Changing a nanobody against a DUF72 domain-containing protein

The target is a DUF72 domain-containing protein from Actinomycetota, and the sequence used here may be a single domain of it. Its site spans helices, strands and loops, and mixes aromatic, polar and charged side chains.

Target sequence: MVATTASVTGAYVGTSGFSYPSWRGGFYPAEAKPKEFLERYAEALPSVELNNSFYRLPSEAQFESWAARTPTEFKFAVKMSRQITHGGRFDLIPTFCERTRILGERLGPIRLQFPENRQRDDGMLRLVLDSLDPELEYAFDLRHESWDSAPVPVRVNSVDADASFRYLRFRDPPYDDDALEALADRIRPLLAEGIRVYAYFKHEDEPSAPQYAKQLLELLR

Starting nanobody (VHH): QVQLQESGGGLVQAGGSLRLSCAASGRIFDSYVIGWFRQAPGKEREFVAAIILGDGSTNYADSVKGRFTISRDNAKNTVYLQMNSLKPEDTAVYYCAAADVNSDDGKYKYWGQGTQVTVSS

Predicted complex (target, then binder):
């Protein structure tokens, strides 16, 4: 059966990661090889959250390969490197940002996840914000409660941002039809206002996450 | 569950070489990263090197670049750390660790027990 790319203007829905051999025989053909996974993923879904960049900054050649293997409209959300967010190497932010720009129009938001026990530090936040490329988009994943009132541009899982996009992560499977409809109800008003929405489902061994993503996109049509 | 077992540690003279092995068992996916960490007495554990299993890409701490090489043997489910031009500063307990790069907290969830490397001057 030929997979159909689901497309909704301003809705970039997908999964956390794509390279899962356990999705063969379901989301991927049974005989698909890992080197084929990105192209096949992109035939079905418009976006993916890349998290491997947390553990090492991908090479220029790797970013070029990802761009070449996906349609121009495809969006990569990219997790910022642990050396920066956890190791304090804020001097590496310009290099990280420059490397991600290789994706061009395919670059979605960069997600900055700080350690869960990192307490609010407005000096650090100012330094980070000053170091970020102002032409790119960022979502802040701040987990310690002391950050709850911090003035960040876009906070993961908040719809109250004063920004042209939102960044959502869906981490509580399973999602039945009613749960997916509820997610769609939250997203539709944003799309109607011209706000872009990036939304990513937690991976599972079964190919449930990409099916949730496809169903949500269908509901948003 | 993933289980990790390091081997290959020992005593070596400065300038020498040593190869550490990390044998992995259990459910290992291409999305996993295998990393090497080390901890010298009285110091915090520090990153050494990592390899992403799906694409073989590698990353190294600046202090070991050019001297250490991480690699894998897919047939044996084993990751290696080749350590050349060893210095006394490389003396530490070396741990291998594994994470799913797509996990929510980004932490290395599985750890080996460690293997001692001692570099004499």
């Amino acid at each position: 059966m030929v997979a159909t790319t689901a497309s909704v203007t301003g809705a970039y829905v997908g999964t956390s990661g794509f390279s899962y051999p356990s999705w063969r025989g379901g989301f991927y053909p049974a005989e698909a090889k890992p080197k084929e996974f990105l192209e096949r993923y992109a035939e079905a879904l418009p976006s993916v959250e890349l998290n491997n960049s947390f553990y090492r900054l991908p090479s220029e050649a790797q970013f070029e390969s990802w761009a070449a293997r996906t349609p121009t409209e495809f969006k990569f959300a990219v997790k910022m490197s642990r050396q920066i967010t956890h190791g304090g190497r804020f001097d590496l932010i310009p290099t990280f940002c420059e490397r991600t720009r290789i994706l061009g129009e395919r670059l979605g938001p960069i997600r900055l996840q700080f350690p869960e026990n990192r307490q609010r530090d407005d000096g650090m936040l100012r330094l980070v914000l000053d170091s970020l490329d102002p032409e790119l988009e960022y979502a802040f994943d701040l987990r310690h409660e002391s950050w709850d009132s911090a003035p960040v541009p876009v906070r993961v899982n908040s719809v109250d941002a004063d920004a042209s996009f939102r960044y959502l992560r869906f981490r509580d499977p399973p999602y039945d039809d009613d749960a997916l409809e509820a997610l769609a109800d939250r997203i539709r008003p944003l799309l109607a206002e011209g706000i872009r929405v990036y939304a990513y489902f937690k991976h599972e061994d079964e190919p449930s996450a990409p099916q949730y993503a496809k169903q949500l996109l269908e509901l948003l049509r | 569950q993933v289980q990790l077992q390091e081997s290959g540690g020992g005593l070596v003279q400065a300038g020498g070489s040593l190869r550490l092995s990390c044998a992995a068992s259990g459910r290992i996916f291409d999305s996993y990263v295998i990393g090497w960490f080390r901890q010298a007495p009285g110091k915090e554990r520090e990153f050494v090197a990592a390899i992403i299993l799906g694409d073989g890409s590698t990353n190294y701490a600046d202090s070991v670049k050019g001297r250490f090489t991480i690699s894998r043997d897919n047939a044996k489910n084993t990751v290696y750390l080749q350590m050349n031009s060893l210095k006394p500063e490389d003396t530490a307990v070396y741990y291998c660790a594994a994470a799913d790069v797509n996990s929510d907290d980004g932490k290395y969830k599985y750890w080996g027990q460690g293997t001692q490397v001692t570099v004499s001057s």

Residues are numbered sequentially along each chain, without an antibody numbering scheme. The site includes target Y20, N51, N52, Y55, R56 and several more arginines, and all three of the binder's CDR loops reach it. Every structure here is modelled, and every effect on binding is a computed judgment of that interface rather than a measurement. Each candidate is compared with its parent, the best design up to that point.

1. What happens when V changes to I at position 101, in the binder's CDR3? Prediction: Computed binding is essentially unchanged, and the parent stays. Both side chains rest against target N51, N52 and Y55, so there appears to be room for an extra carbon, with no clear benefit in this parent.

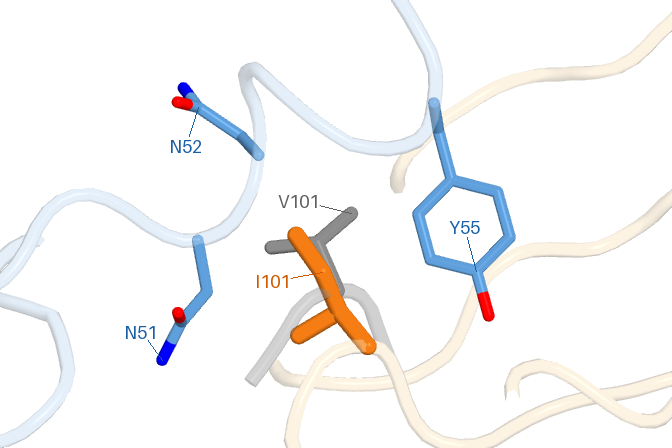
V to I at binder position 101 beside target N51, N52 and Y55, with the old side chain gray, the new one orange and target residues blue. In every panel, a dashed line is a polar contact in that particular model; a bond that most other predictions lack is treated as absent in the text.

2. How does the binder fare with D to Y at position 100, in CDR3? Prediction: The change is strongly disfavored by the calculation and is dropped. Binder D100 forms a hydrogen bond with target H203, whereas the candidate cannot be placed reliably on the target. Losing the negative charge or adding a bulky ring could be responsible.

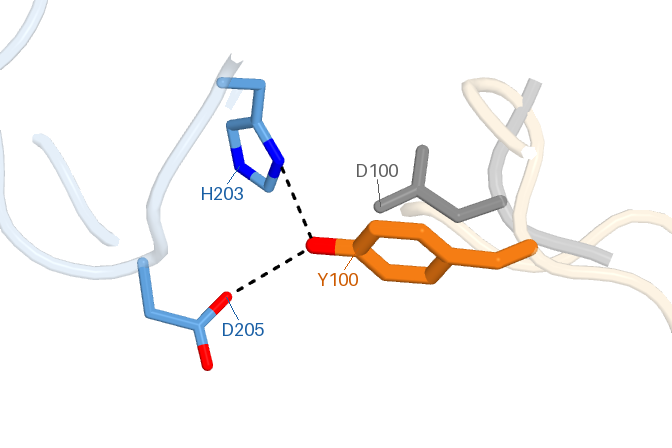
D to Y at binder position 100, with target H203 and D205.

3. What follows from V to I at position 33, in CDR1? Prediction: Predicted affinity decreases sharply, so valine stays. Binder V33 lies against target Y55, but with isoleucine the binding arrangement is uncertain. Since both are hydrophobic and branched, the likely difficulty is size.

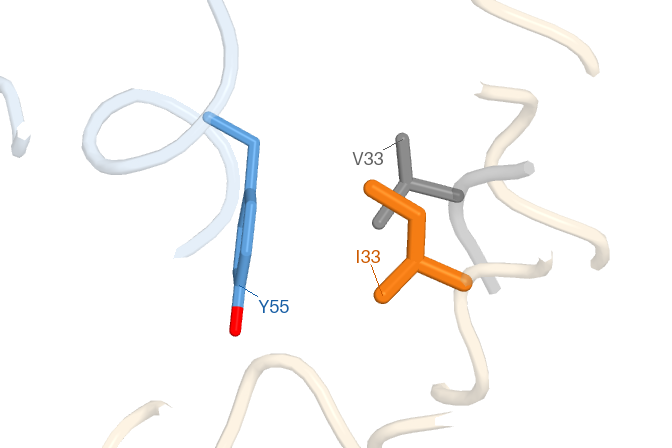
V to I at binder position 33, with target Y55.

4. What is the effect of Y to T at position 108, in CDR3? Prediction: Predicted binding is much weaker, and the parent is kept. Binder Y108 also lies against target Y55, and no dependable complex emerges with threonine. The short side chain probably cannot replace the broad surface of an aromatic ring.

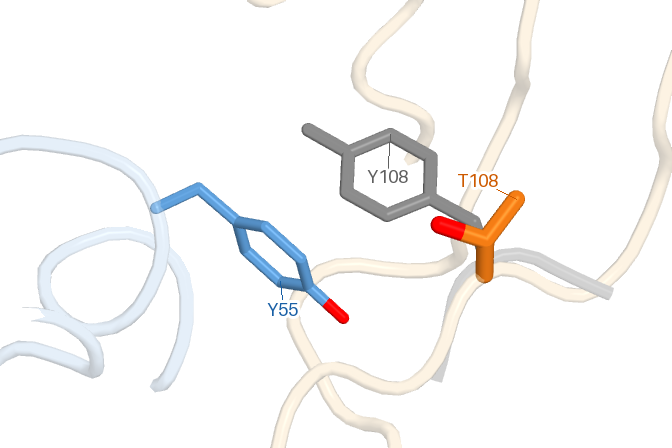
Y to T at binder position 108, laid onto the parent's pose, with target Y55.

5. How do S to L at position 31, in CDR1, and D to F at position 100, in CDR3, fare together? Prediction: The pair is computed to be unfavorable, and neither is kept. In the parent, binder S31 touches target Y20 and binder D100 bonds to target H203, while the candidate's contacts are uncertain. Both changes trade a small polar group for a larger hydrophobic one, and their effects cannot be separated.

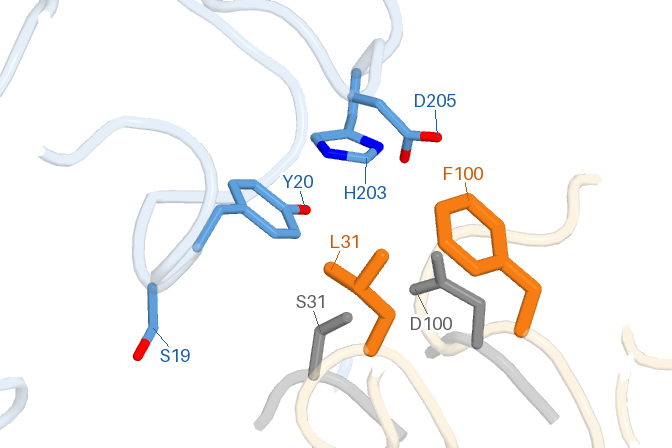
S to L at binder position 31 and D to F at 100, with target S19, Y20, H203 and D205.

6. What about D to T at position 100? Prediction: The calculation strongly disfavors it, so aspartate remains. The parent's arrangement, with its hydrogen bond to target H203, gives way to no clear placement. Threonine is small and can form hydrogen bonds, which suggests that bulk alone is not the issue here and that the negative charge matters.

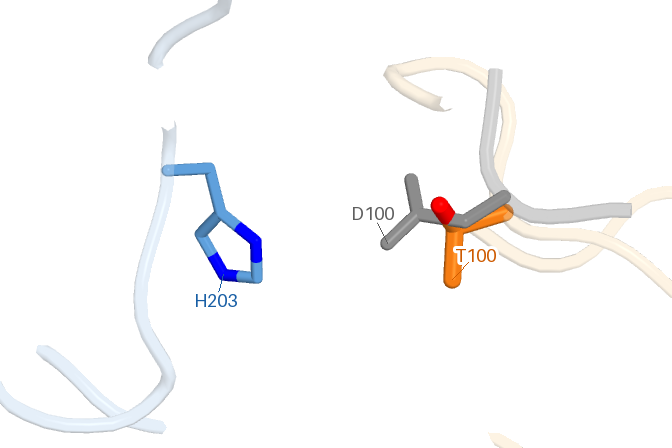
D to T at binder position 100, with target H203.

7. What does G to L at position 106, in CDR3, do? Prediction: Predicted affinity decreases, and glycine is retained. The backbone of binder G106 makes a hydrogen bond to target Y55, but the leucine candidate has no trustworthy pose. A side chain here may crowd the interface or restrict a backbone shape that glycine allows.

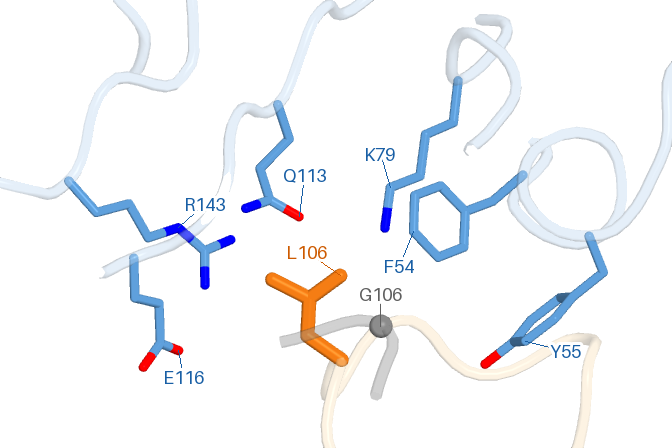
G to L at binder position 106, with target F54, Y55, K79, Q113, E116 and R143.

8. What results from D to L at position 55 with S to N at position 57, both in CDR2? Prediction: The combination is computed to be highly unfavorable and is set aside. Binder D55 only grazes target Q62, while binder S57 sits against target R56 and forms a hydrogen bond with it. The candidate's placement is unresolved. Disturbing that bond or removing a negative charge near the arginine could each contribute.

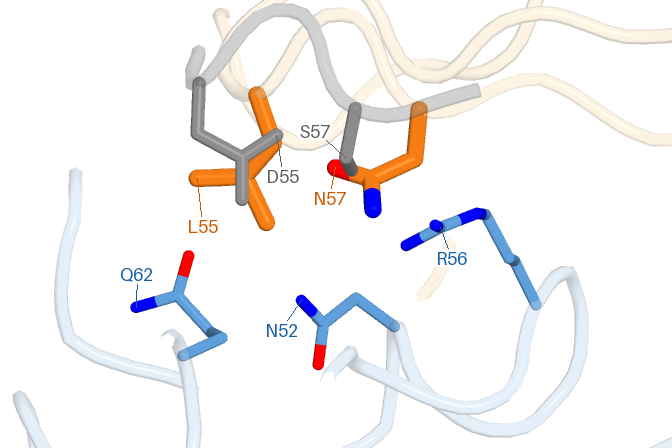
D to L at binder position 55 and S to N at 57, with target N52, R56 and Q62.

9. How does S to N at position 31, in CDR1, fare? Prediction: Predicted binding is stronger, and this candidate becomes the parent. Asparagine rests against target Y20 just as serine does, so the contacts offer no clear explanation. Its amide may suit this spot by reaching farther while staying polar.

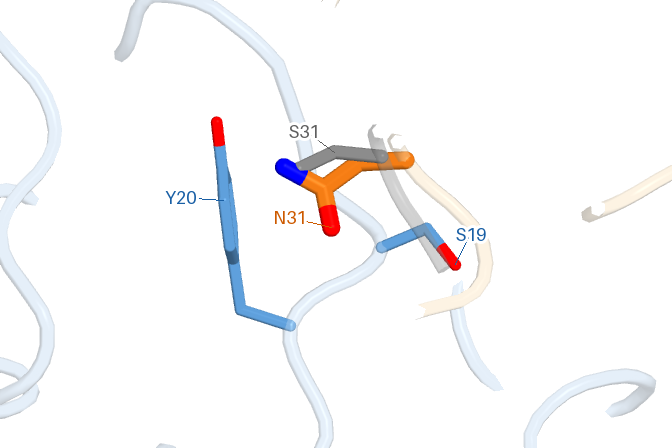
S to N at binder position 31, with target S19 and Y20.

10. What happens with I to D at position 52, in CDR2, plus V to A at position 101, in CDR3? Prediction: Predicted affinity decreases greatly, and both are discarded. In the parent, binder I52 contacts target N52 and R56, and binder V101 contacts target N52 and Y55. The candidate yields no reliable complex. Both changes remove hydrophobic surface, a plausible cost that cannot be assigned to either alone.

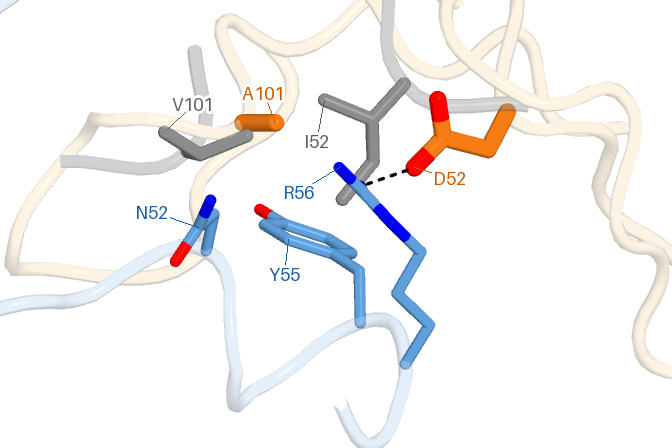
I to D at binder position 52 and V to A at 101, with target N52, Y55 and R56.

11. What is the joint effect of D to Y at position 30, in CDR1, and Y to W at position 108, in CDR3? Prediction: The pair is disfavored by the calculation, leaving the parent in place. Binder Y30 settles against target S19 and P34, which the aspartate only brushes, and binder W108 keeps the contact with target Y55. However, binder G106 loses its backbone hydrogen bond to that tyrosine. The larger tryptophan may shift the loop, though neither change is tested alone.

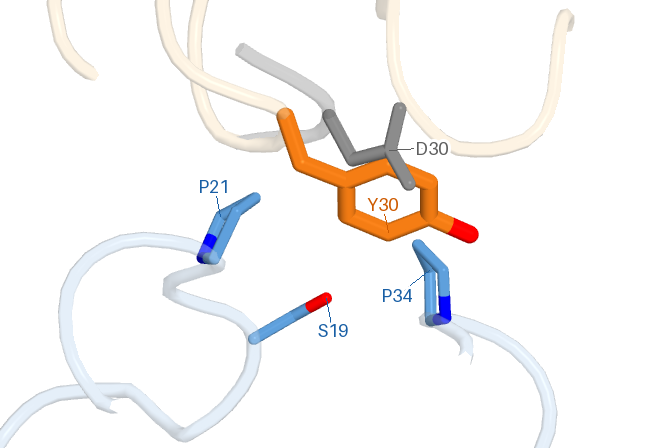
D to Y at binder position 30, with target S19, P21 and P34.

12. What does V to I at position 33 do now that the parent carries N31? Prediction: Predicted binding is again much weaker, and valine stays. Valine contacts target Y55, while isoleucine once more leaves the pose in doubt. The same result in two parents supports the idea of a tight space.

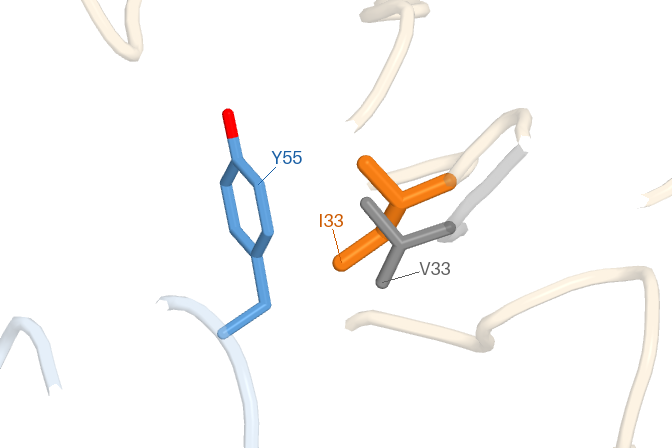
V to I at binder position 33, with target Y55.

13. What follows from D to E at position 100, in CDR3? Prediction: The change is favored by the calculation and joins N31 in the new parent. Binder E100 gives up the hydrogen bond to target H203 and only skims target Y55. Elsewhere, binder I52 gains contact with target Y55, and binder V101 with target N51. Set beside the tyrosine, phenylalanine and threonine candidates, this suggests that negative charge matters more than that particular bond. The longer side chain may also let the loops settle closer.

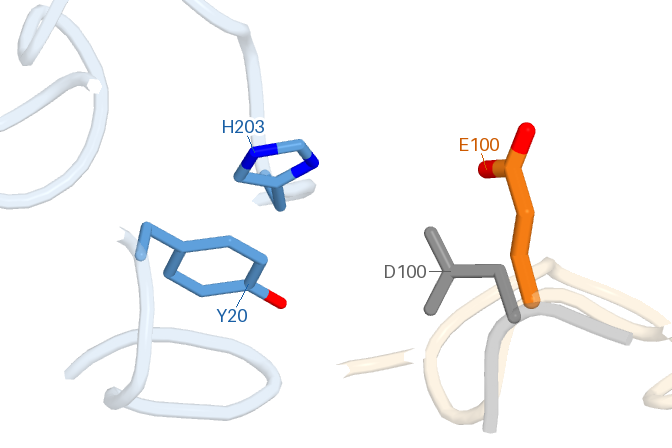
D to E at binder position 100, with target Y20 and H203.

14. How do F to D at position 29, in CDR1, and V to I at position 101, in CDR3, fare together? Prediction: Predicted affinity increases, and both are kept. Binder position 29 has no consistent target contact in either parent or candidate, and binder I101 meets target N51, N52 and Y55 as valine does. The contacts therefore do not explain the gain. Isoleucine alone is neutral in candidate 1, but the parent differs, so neither change can take the credit.

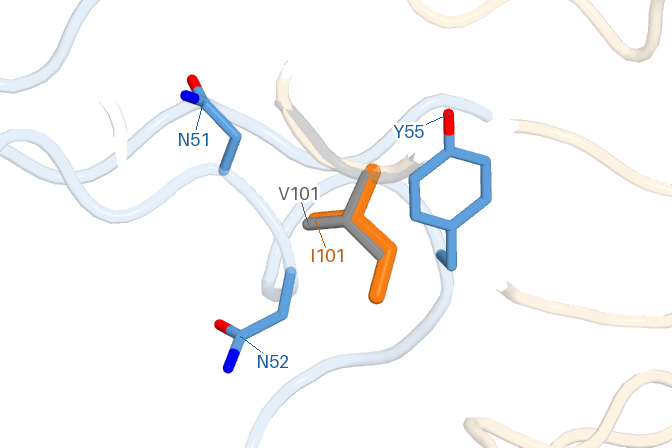
V to I at binder position 101, with target N51, N52 and Y55.

Candidate 14 is the best design overall, with predicted binding far stronger than that of the starting nanobody. It carries F to D at position 29, S to N at position 31, D to E at position 100 and V to I at position 101.

Final sequence: QVQLQESGGGLVQAGGSLRLSCAASGRIDDNYVIGWFRQAPGKEREFVAAIILGDGSTNYADSVKGRFTISRDNAKNTVYLQMNSLKPEDTAVYYCAAAEINSDDGKYKYWGQGTQVTVSS

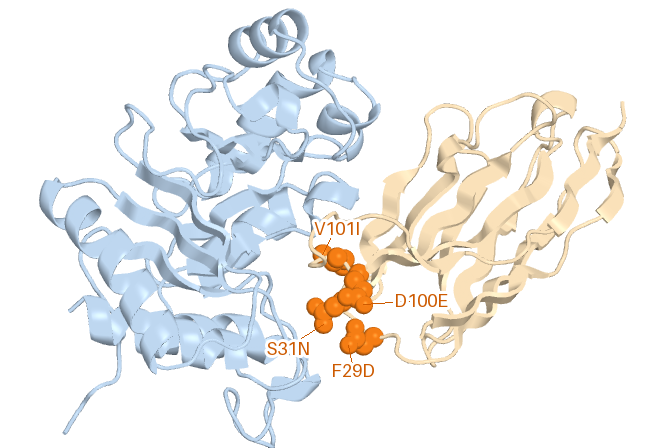
The whole final complex, with the target pale blue, the binder pale orange and side chains that differ from the start as orange spheres.

What does this target want from a binder? The predictions favor a close fit around target Y55. In the confidently modelled final interface, binder V33, I52, A99, I101 and Y108 surround it, while binder N59 and the backbone of G106 supply hydrogen bonds. Among the residues tried, the calculation prefers valine at binder position 33, glycine at 106 and tyrosine at 108, and accepts valine or isoleucine at 101.

Around this center, the predictions favor polar and charged partners, including an acidic residue at binder position 100 and asparagine at 31, which in the final model touches target Y20 and bonds to the backbone of target S19. Binder D55 and S57 engage target R56, and binder N102 forms hydrogen bonds with target Y20 and N51. Salt bridges link binder D104 to target R143, R169 and R171, binder K107 to target E116, and binder R27 to target D205, although no candidate tests positions 27, 102, 104 or 107.

The predictions argue against an uncharged residue at binder position 100, added bulk at 33 or 106, and a small side chain at 108. Less certainly, because the changes come in pairs, they also disfavor stripping hydrophobic surface from positions 52 and 101 or replacing the binder's polar partners of target R56.